# Nanobody mutations against a C40 family peptidase from the Burkholderia cepacia complex

Target, a C40 family peptidase (possibly one domain of the full protein): MDEQIGDESSLSSESNTPIAVESTLERLRSEALRLIGVHYRYGGTTPQTGFDCSGLVLYVLHHTTTLYVGRTAASMATEGRRVQRAELRVGDLVFFNTRGKVYSHVGIYLGGGQFIHSPSAGGRVRVEDLDDAYWHARYSGARRLIL

Starting nanobody, numbered sequentially along the chain rather than by an antibody scheme: EVQLVESGGGLVQAGDSLRLSCTASGRTSSIYLTAWFRQAPGKEREFVSVIVRIIDSTDYADSVRGRFSISADSAKNTVYLQMNSLKPEDTAVYYCAVHTKGGVVQRGAPGAYDHWGQGTQVTVSS

Folding the sequences together gives this model.
């Protein structure tokens, strides 16, 4: 009893035209930037409570797309289409290995080599560069959920 | 492991309101999405509304936006669909559905939902 699971139709959006996708990505970028300065909070998923890394991603995607995404960076890292560094686009999820665990941290690519994230306790939502030595060394890959 | 029971359907006239209820039992702590779908005779099951439980965010199909409202009472494990300004085109069997598996799904796709209620009939006469 072996079942192959590869139905990608469940990830498709009903409004997945090129114009609709571009509009969604613009809203996503705007929503993410609006959240700069929100405090980091372990387990947090709203601006009022604060965000952890995946809580920020979950919030932005839920408010700008028709997607539901799971709660953790690790679960997000197994979803969607794998994207090479050179092909990154606004809205792609970027993953990092922090504290010795792969896919332990996630942010949202904003274009221009930049990503937004909620970094860690004591920090605030902010934009950083993928080429910064710290993040470059920890980069673990990217996923595209908005097709 | 999760069971859903819809109630509140019935026969009403155009312009009337109804409130549907979906009460969950079993492993309700794993419910990430609760949605309403509807199916009219001879038509495909279509998305009506969803509430994203962990951020208490809602969304609606364009055909019902502004007329229908989804809400949750976590203490009662119940999600409501308030349907105002009903039209004959709203006539359908209404289904409650939940997503419990996590991962990435399209909130409006029936395939995203792993548990379904039995449905409740809503009939709107002109």
């Amino acid at each position: 009893m072996d079942e192959q699971i590869g139905d990608e139709s469940s990830l498709s959006s009903e409004s997945n035209t090129p114009i609709a996708v571009e509009s969604t990505l613009e809203r996503l970028r705007s929503e993410a930037l609006r959240l700069i300065g929100v405090h980091y909070r372990y387990g947090g998923t709203t601006p009022q409570t604060g965000f952890d890394c995946s809580g920020l991603v979950l919030y932005v995607l839920h408010h700008t797309t028709t997607l539901y995404v799971g709660r953790t960076a690790a679960s997000m890292a197994t979803e969607g289409r794998r994207v090479q560094r050179a092909e990154l686009r606004v809205g792609d999820l970027v993953f990092f290995n922090t504290r010795g665990k792969v896919y332990s941290h996630v942010g949202i690519y904003l274009g221009g080599g930049q990503f937004i994230h909620s970094p860690s306790a004591g920090g605030r939502v902010r934009v950083e560069d993928l080429d910064d030595a710290y993040w470059h060394a920890r980069y673990s890959g990217a996923r595209r959920l908005i097709l | 492991e999760v069971q859903l029971v819809e109630s509140g359907g019935g026969l009403v006239q155009a312009g009337d309101s109804l409130r549907l209820s979906c009460t969950a039992s079993g492993r309700t702590s794993s419910i990430y999405l609760t949605a309403w779908f509807r199916q009219a005779p001879g038509k495909e099951r279509e998305f009506v509304s969803v509430i994203v439980r962990i951020i208490d965010s809602t969304d609606y199909a364009d055909s019902v936006r502004g007329r229908f409202s989804i809400s949750a009472d976590s203490a009662k494990n119940t999600v409501y669909l308030q349907m105002n300004s009903l039209k004959p085109e709203d006539t359908a069997v209404y289904y409650c559905a939940v997503h419990t598996k996590g991962g990435v799904v399209q909130r409006g796709a029936p395939g995203a939902y792993d548990h379904w209620g039995q449905g409740t009939q809503v009939t709107v006469s002109s």

Every structure and every binding effect below was computed; nothing was measured.

## 1. I54V

The first mutant changed one CDR2 residue of the starting nanobody, which served as the parent, meaning the best design so far. In that parent, I54 packed against the target's R71.

The mutation was computed to be neutral, so the parent stayed as it was. V54 only grazed the target's T45 and L58. Valine is just slightly smaller than isoleucine and equally greasy, which may be why so little changed.

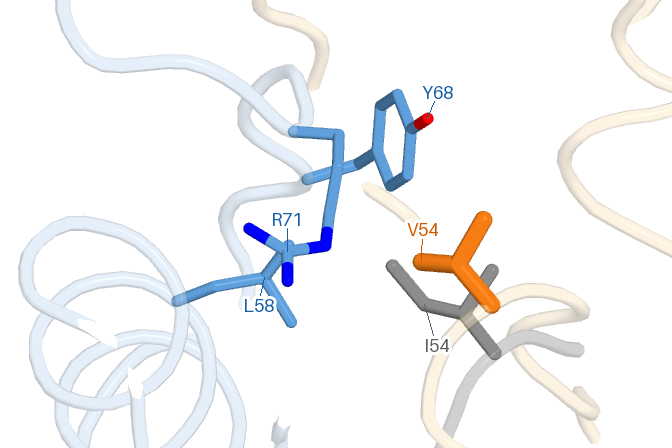
Close-up of I54V near target residues L58, Y68 and R71, with the old side chain in gray, the new one in orange and the target in blue. The close-ups each come from a single predicted structure, whose polar contacts are dashed; the discussion ignores those that don't recur across predictions.

## 2. Q106D and G108R

This mutant carried two mutations in CDR3. Q106 packed on the target's S10 and L67 and hydrogen-bonded to T66, while G108 had no steady contact with the target.

The pair ranked better than the parent in the predictions, and both mutations were carried forward. D106 kept the hydrogen bond to T66 without the packing, and R108 now lay against T66. Nearby, the binder's R107 gained a hydrogen bond to the backbone of T66 but lost its packing on L67 and Y68. Arginine offers a long side chain where glycine had none, which may have helped, but the two mutations were not separated.

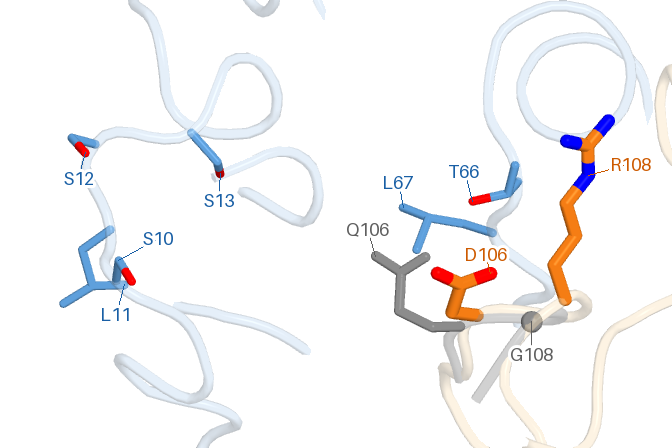
Close-up of Q106D and G108R, with target residues S10, L11, S12, S13, T66 and L67.

## 3. G103F, V104Y and R107D

Three CDR3 residues changed together. G103 brushed the target's Y68, V69, G70 and E79, and V104 packed on V69, E79 and L145. R107 did the most: its side chain hydrogen-bonded to the backbone of H62, T65, T66 and L67 and packed on H62 and T66, and its own backbone bonded to that of T66.

This mutant was predicted to be far worse, and the parent was kept. The model could not place it reliably on the target, so there are no new contacts to interpret. Aspartate is shorter than arginine and opposite in charge, so it probably could not replace R107's hydrogen bonds, though the other two mutations may share the blame.

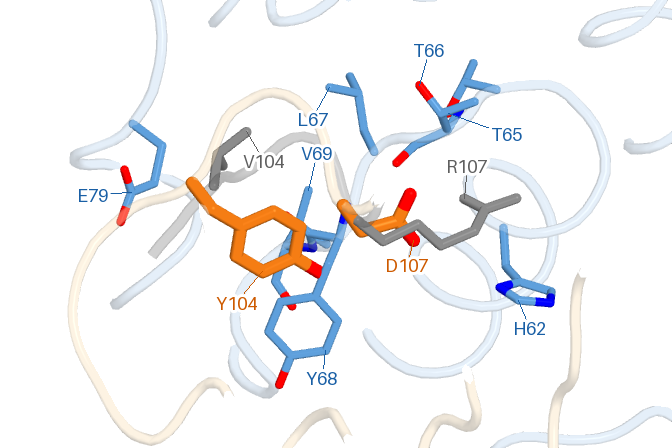
Close-up of V104Y and R107D, laid onto the earlier design's pose, with target residues H62, T65, T66, L67, Y68, V69 and E79.

## 4. V104L

Here position 104 changed alone. V104 in the parent packed on the target's V69, E79 and L145.

The mutation was computed to be favorable, and L104 became part of the parent. It kept all three contacts, added packing on L67, and its backbone hydrogen-bonded to E79. The likely reason is size: leucine puts more greasy surface against L67, V69 and L145 than valine can.

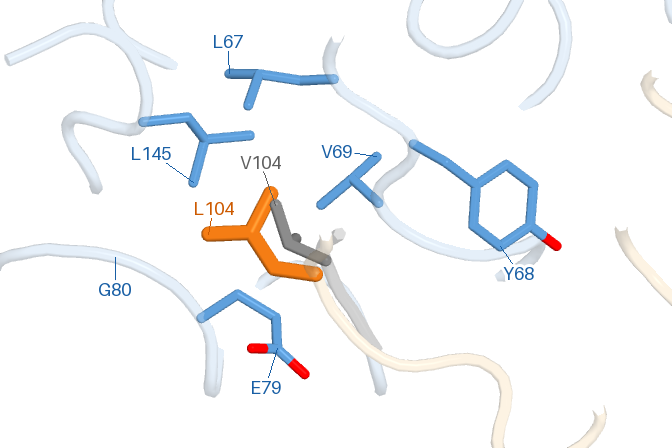
Close-up of V104L, with target residues L67, Y68, V69, E79, G80 and L145.

## 5. I54V, I55L and H99I

Two CDR2 mutations were joined by one in CDR3. I54 packed on the target's R71, I55 sat against T45, L58 and H62, and H99 packed on Y68.

Overall, the mutant was predicted to rank level with the parent, which was retained. V54 packed on Y68 and R71, with a backbone hydrogen bond to T45. L55 kept all its predecessor's contacts, while I99 had no steady contact. Gains in CDR2 may have offset the loss at 99, but this mutant cannot show that.

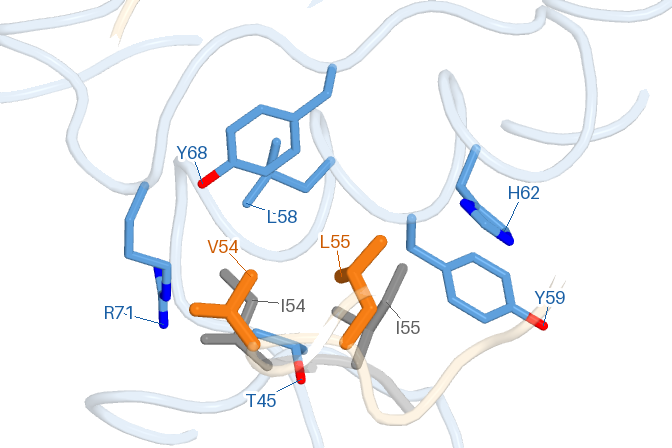
Close-up of I54V and I55L, with target residues T45, L58, Y59, H62, Y68 and R71.

## 6. G102Y and G103F

Two neighboring CDR3 glycines were replaced by large aromatic residues. G102 lightly touched the target's Y68 and G70, and G103 lightly touched Y68, V69 and E79.

The predicted effect was strongly unfavorable, and neither mutation was kept. Y102 did gain contacts, packing on G70 and S75 and hydrogen-bonding to the backbone of R71, while F103 still only brushed Y68 and E79. The contacts therefore do not explain the drop. One possibility is that the loop needs the small size or flexibility of these glycines.

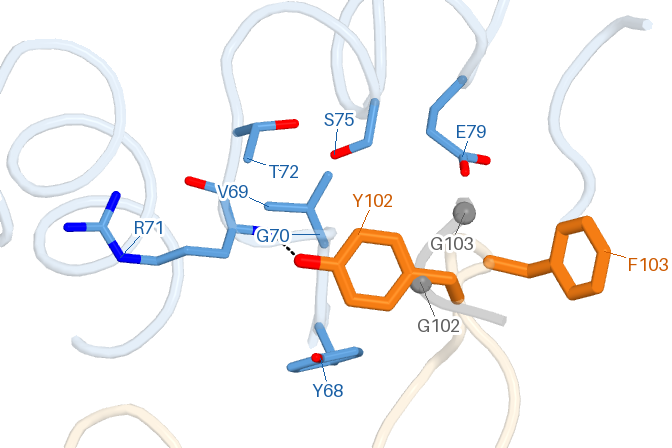
Close-up of G102Y and G103F, with target residues Y68, V69, G70, R71, T72, S75 and E79.

## 7. Y32L and L104Y

This mutant paired a CDR1 mutation with one in CDR3. Y32 packed on the target's Y68; L104 packed on L67, V69, E79 and L145 and made its backbone hydrogen bond to E79.

It was predicted to be far worse than the parent, which stood. L32 still packed on Y68. Y104 kept the backbone bond to E79, packed on L11, L67, E79, G80 and L145, and hydrogen-bonded to the backbone of L145, but lost V69. In CDR2, S57 gained a hydrogen bond to H62 as T58 lost its backbone one. Tyrosine's polar hydroxyl may suit this greasy patch poorly, and L32 gave up an aromatic ring beside Y68; the two effects cannot be divided.

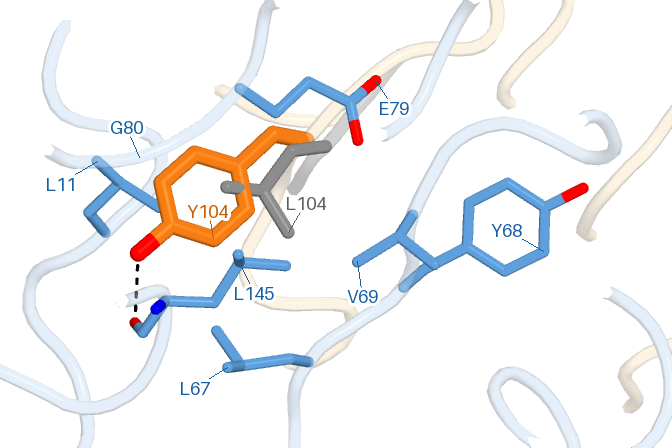
Close-up of L104Y, with the old binder laid onto the new pose and target residues L11, L67, Y68, V69, E79, G80 and L145.

## 8. I54L and S57E

Both mutations fell in CDR2. I54 packed on the target's R71, and S57 packed on H62.

The mutant ranked worse in the predictions, so the parent was unchanged. Yet L54 still packed on R71 and E57 on H62, so the listed contacts give no explanation. Glutamate is bulkier than serine and charged, which may be unwelcome beside H62, but I54L was not tested apart from it.

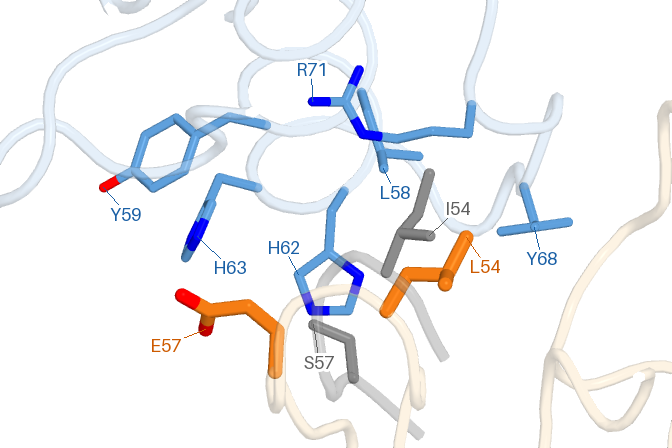
Close-up of I54L and S57E, with target residues L58, Y59, H62, H63, Y68 and R71.

## 9. H99T

A single CDR3 residue changed. H99 packed on the target's Y68.

This mutation was computed to be unfavorable, and H99 was retained. T99 had no steady contact with the target. Losing an aromatic ring next to Y68 is a plausible cause, although H99I had lost the same contact in a combined mutant that ranked level.

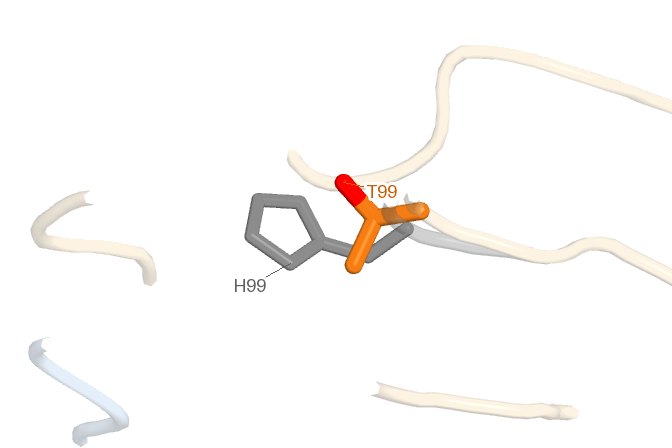
Close-up of H99T, with the old binder laid onto the new pose and no target residue close enough to be drawn.

## 10. H99N and A109R

Position 99 changed again, this time together with another CDR3 residue. H99 still packed on the target's Y68; A109 had no steady contact.

The pair was predicted to improve on the parent, and both mutations were carried forward. N99 lost the contact with Y68. R109 formed a salt bridge with D7, hydrogen-bonded to S12, and packed on D7, L11 and S12. A positive charge facing the acidic D7 is the likelier source of the gain, but H99N was never tried alone.

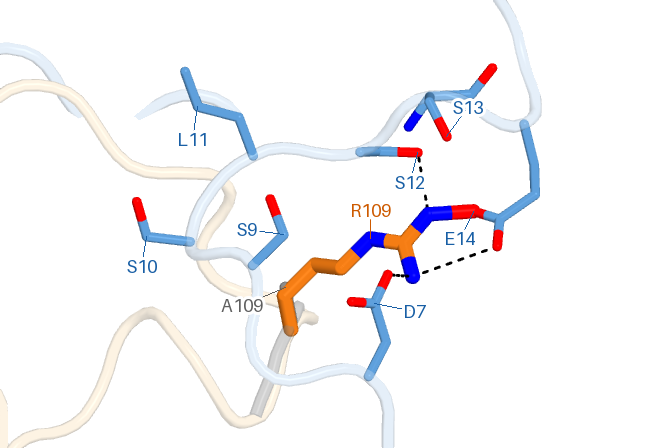
Close-up of A109R, with the old binder laid onto the new pose and target residues D7, S9, S10, L11, S12, S13 and E14.

## 11. I54V, I55L and S57A

This mutant changed three CDR2 residues. I54 packed on the target's Y68 and R71, I55 on T45, L58 and H62, and S57 on H62.

The trio ranked better in the predictions, and all three mutations joined the parent. V54 kept R71, lost Y68, and gained a backbone hydrogen bond to T45. L55 and A57 held their predecessors' contacts, while R107 lost its hydrogen bonds to the backbone of T66 and L67. The contacts do not clearly account for the gain. Alanine's smaller, nonpolar side chain may suit the spot beside H62, but S57A was not isolated.

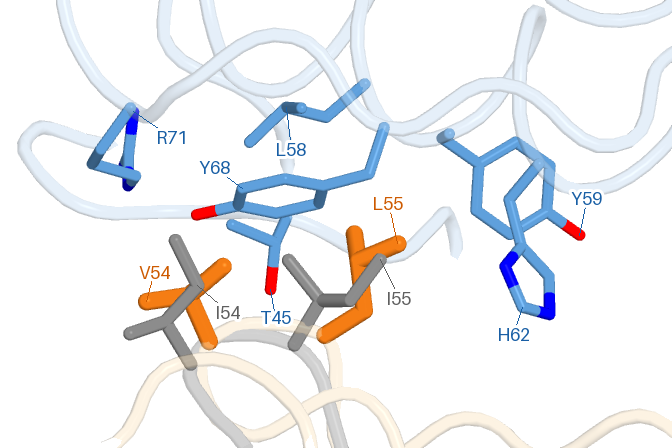
Close-up of I54V and I55L, with target residues T45, L58, Y59, H62, Y68 and R71.

## 12. L33I and R109E

One mutation was in CDR1, the other in CDR3. L33 packed on the target's Y68; R109 packed on L11 and S12, and its side chain hydrogen-bonded to the backbone of L11.

The predicted result was far worse, and the parent was kept. I33 still packed on Y68, but E109 had no steady contact. Around it, L104 lost L11, V105 lost S10, and D106 lost its backbone bond with S10. L55 gained packing on Y59, and R107 regained hydrogen bonds to the backbone of T66 and L67. Glutamate puts a negative charge near the target's acidic D7 and E8, so repulsion probably contributed.

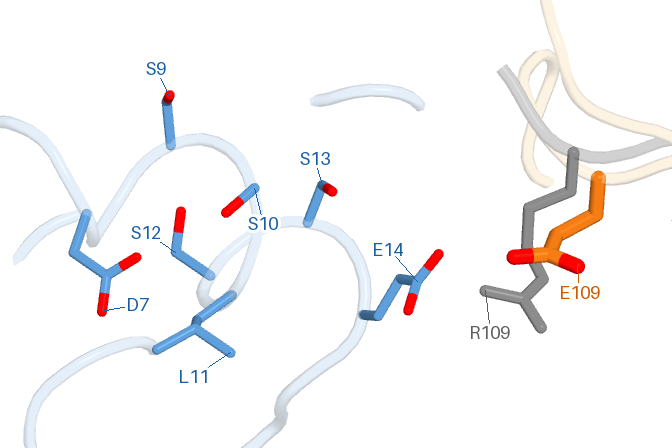
Close-up of R109E, with target residues D7, S9, S10, L11, S12, S13 and E14.

## 13. L104I and D106S

Two CDR3 contact residues changed. L104 packed on the target's L11, L67, V69, E79 and L145, with a backbone hydrogen bond to E79. D106 shared a backbone bond with S10, packed on L11 and hydrogen-bonded to T66.

This combination was computed to be strongly unfavorable and was dropped. I104 lost L11, L67 and the backbone bond; S106 kept only T66. V105 lost S10, and R109 lost its packing on L11 and S12, while R107 gained a hydrogen bond to the backbone of L67. Isoleucine is as greasy as leucine but branches differently, so shape may matter at 104; the share due to D106S is unknown.

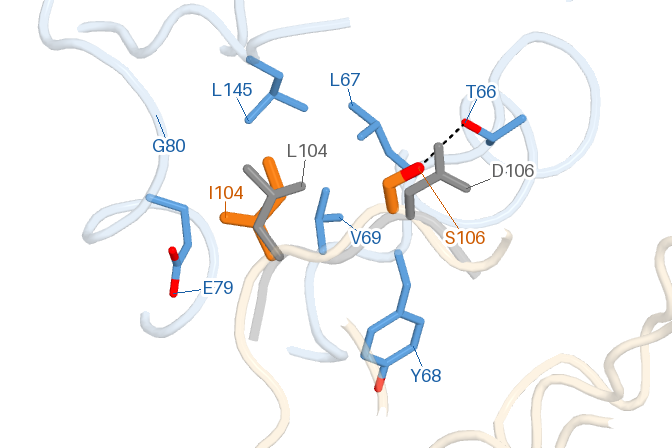
Close-up of L104I and D106S, with target residues T66, L67, Y68, V69, E79, G80 and L145.

## 14. D106E and R109V

Both mutations were in CDR3. D106 bonded to the target's S10 through its backbone, packed on L11 and hydrogen-bonded to T66; R109 hydrogen-bonded to the backbone of L11 and packed on L11 and S12.

The mutant ranked worse than the parent by prediction and went no further. E106 kept L11 and T66 and added L67, but lost the backbone bond with S10. V109 packed only on S10, and R107 gained a hydrogen bond to the backbone of L67. Valine cannot supply arginine's charge or hydrogen bonds, a likely part of the loss.

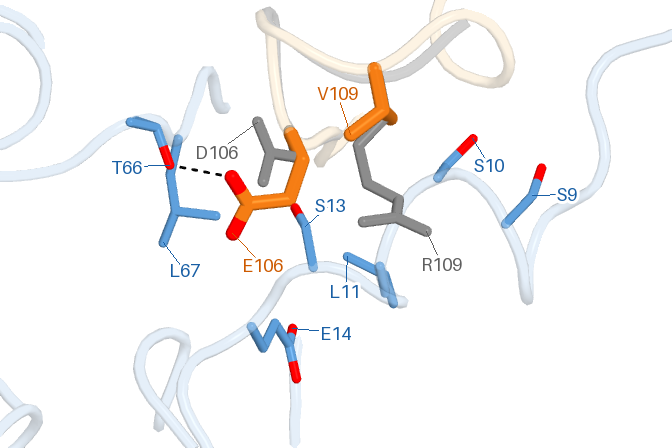
Close-up of D106E and R109V, with target residues S9, S10, L11, S13, E14, T66 and L67.

## 15. A57V

This was a single mutation in CDR2, where A57 packed on the target's H62.

It was computed to be unfavorable, leaving A57 in the parent. V57 still packed on H62, V54 gained packing on Y68, and R107 gained a hydrogen bond to the backbone of T66. Nothing in these contacts explains the loss; the extra bulk may simply fit poorly.

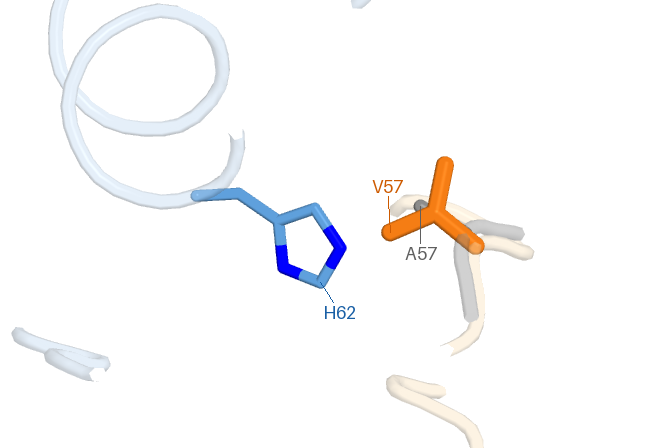
Close-up of A57V, with target residue H62.

## 16. V54I and D106Q

One CDR2 mutation reversed an earlier one, and a CDR3 mutation accompanied it. V54 packed on the target's R71 with a backbone hydrogen bond to T45; D106 had its backbone bond with S10, its packing on L11 and its hydrogen bond to T66.

The predictions placed this mutant below the parent, which did not change. I54 kept its earlier contacts and added L58 and Y68. Q106 kept L11 and T66 and added L67, but lost the bond with S10. V105 lost S10, R109 lost its packing on L11 and S12, and R107 gained a hydrogen bond to the backbone of L67. Glutamine lacks aspartate's charge and is longer, which may have disturbed this end of the loop.

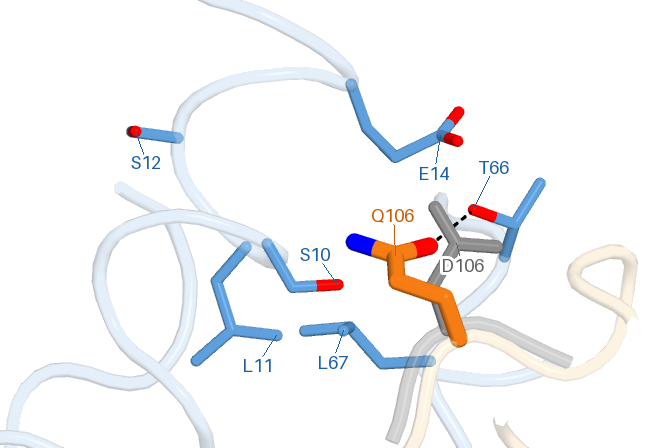
Close-up of D106Q, with target residues S10, L11, S12, E14, T66 and L67.

## 17. V52M

Another single CDR2 mutation replaced V52, which packed on the target's Y68.

The mutant ranked worse in the predictions, and V52 stayed. M52 also packed on Y68, but T58 lost its backbone hydrogen bond to H62 and R107 its packing there. G102 gained a backbone bond with G70, and R107 one from its side chain to the backbone of L67. Methionine's longer side chain may have unsettled its neighbors.

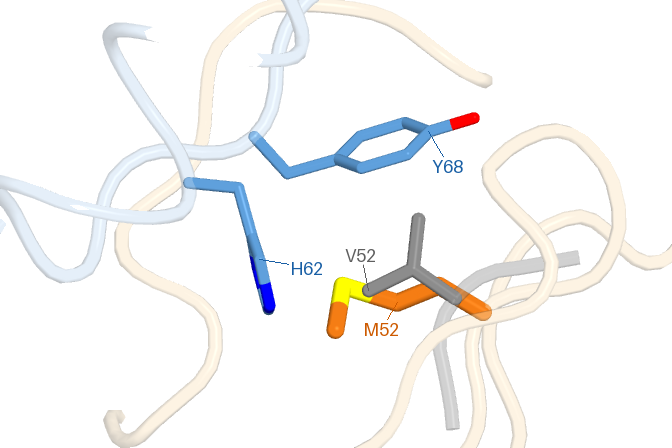
Close-up of V52M, with target residues H62 and Y68.

## The best design

The best design was the mutant from section 11. Relative to the start it carried I54V, I55L, S57A, H99N, V104L, Q106D, G108R and A109R, and it was predicted to rank far better.

Final nanobody: EVQLVESGGGLVQAGDSLRLSCTASGRTSSIYLTAWFRQAPGKEREFVSVIVRVLDATDYADSVRGRFSISADSAKNTVYLQMNSLKPEDTAVYYCAVNTKGGLVDRRRPGAYDHWGQGTQVTVSS

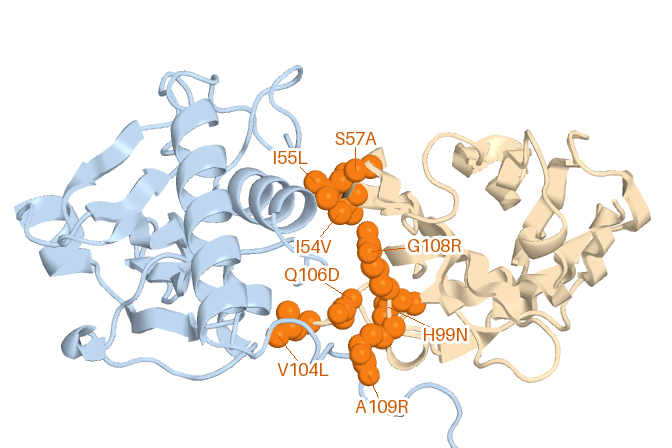
The whole final complex, with the target in pale blue, the binder in pale orange, and the side chains that differ from the start as orange spheres.

## What this target wants from a binder

The predictions favor a CDR3 that carries most of the interface. At 104 they favor leucine, which fills the greasy patch formed by the target's L11, L67, V69 and L145. Valine ranked lower in a direct comparison, and mutants with tyrosine or isoleucine there fell far behind, though always alongside other mutations.

At 109 they favor arginine, near the acidic D7 and the backbone of L11. Mutants with glutamate or valine there did worse, glutamate's by far, but neither was tested alone. At 106, aspartate looks best: mutants with serine, glutamate or glutamine all lost the backbone bond with S10, again in combinations. R107 makes many hydrogen bonds to the target's backbone and is best left alone, since the one mutant that replaced it fared very badly. R108 came in with D106, so its own value is unproven.

In CDR2, the predictions favor compact, nonpolar side chains: V52 against Y68, L55 against T45, L58 and H62, and A57 against H62. Methionine at 52 and valine at 57 each ranked worse alone. Valine and isoleucine at 54 seem nearly interchangeable. In CDR1, Y32 and L33 both pack on Y68, and changing either offered no evident benefit.

What to avoid, on these predictions, is large aromatic residues at G102 and G103, and negative charge at 107 or 109. Position 99 remains open: threonine ranked worse than histidine, while asparagine was accepted only together with R109. More contacts did not reliably mean a better rank, so a new side chain should be judged by its fit and charge as well as by what it touches.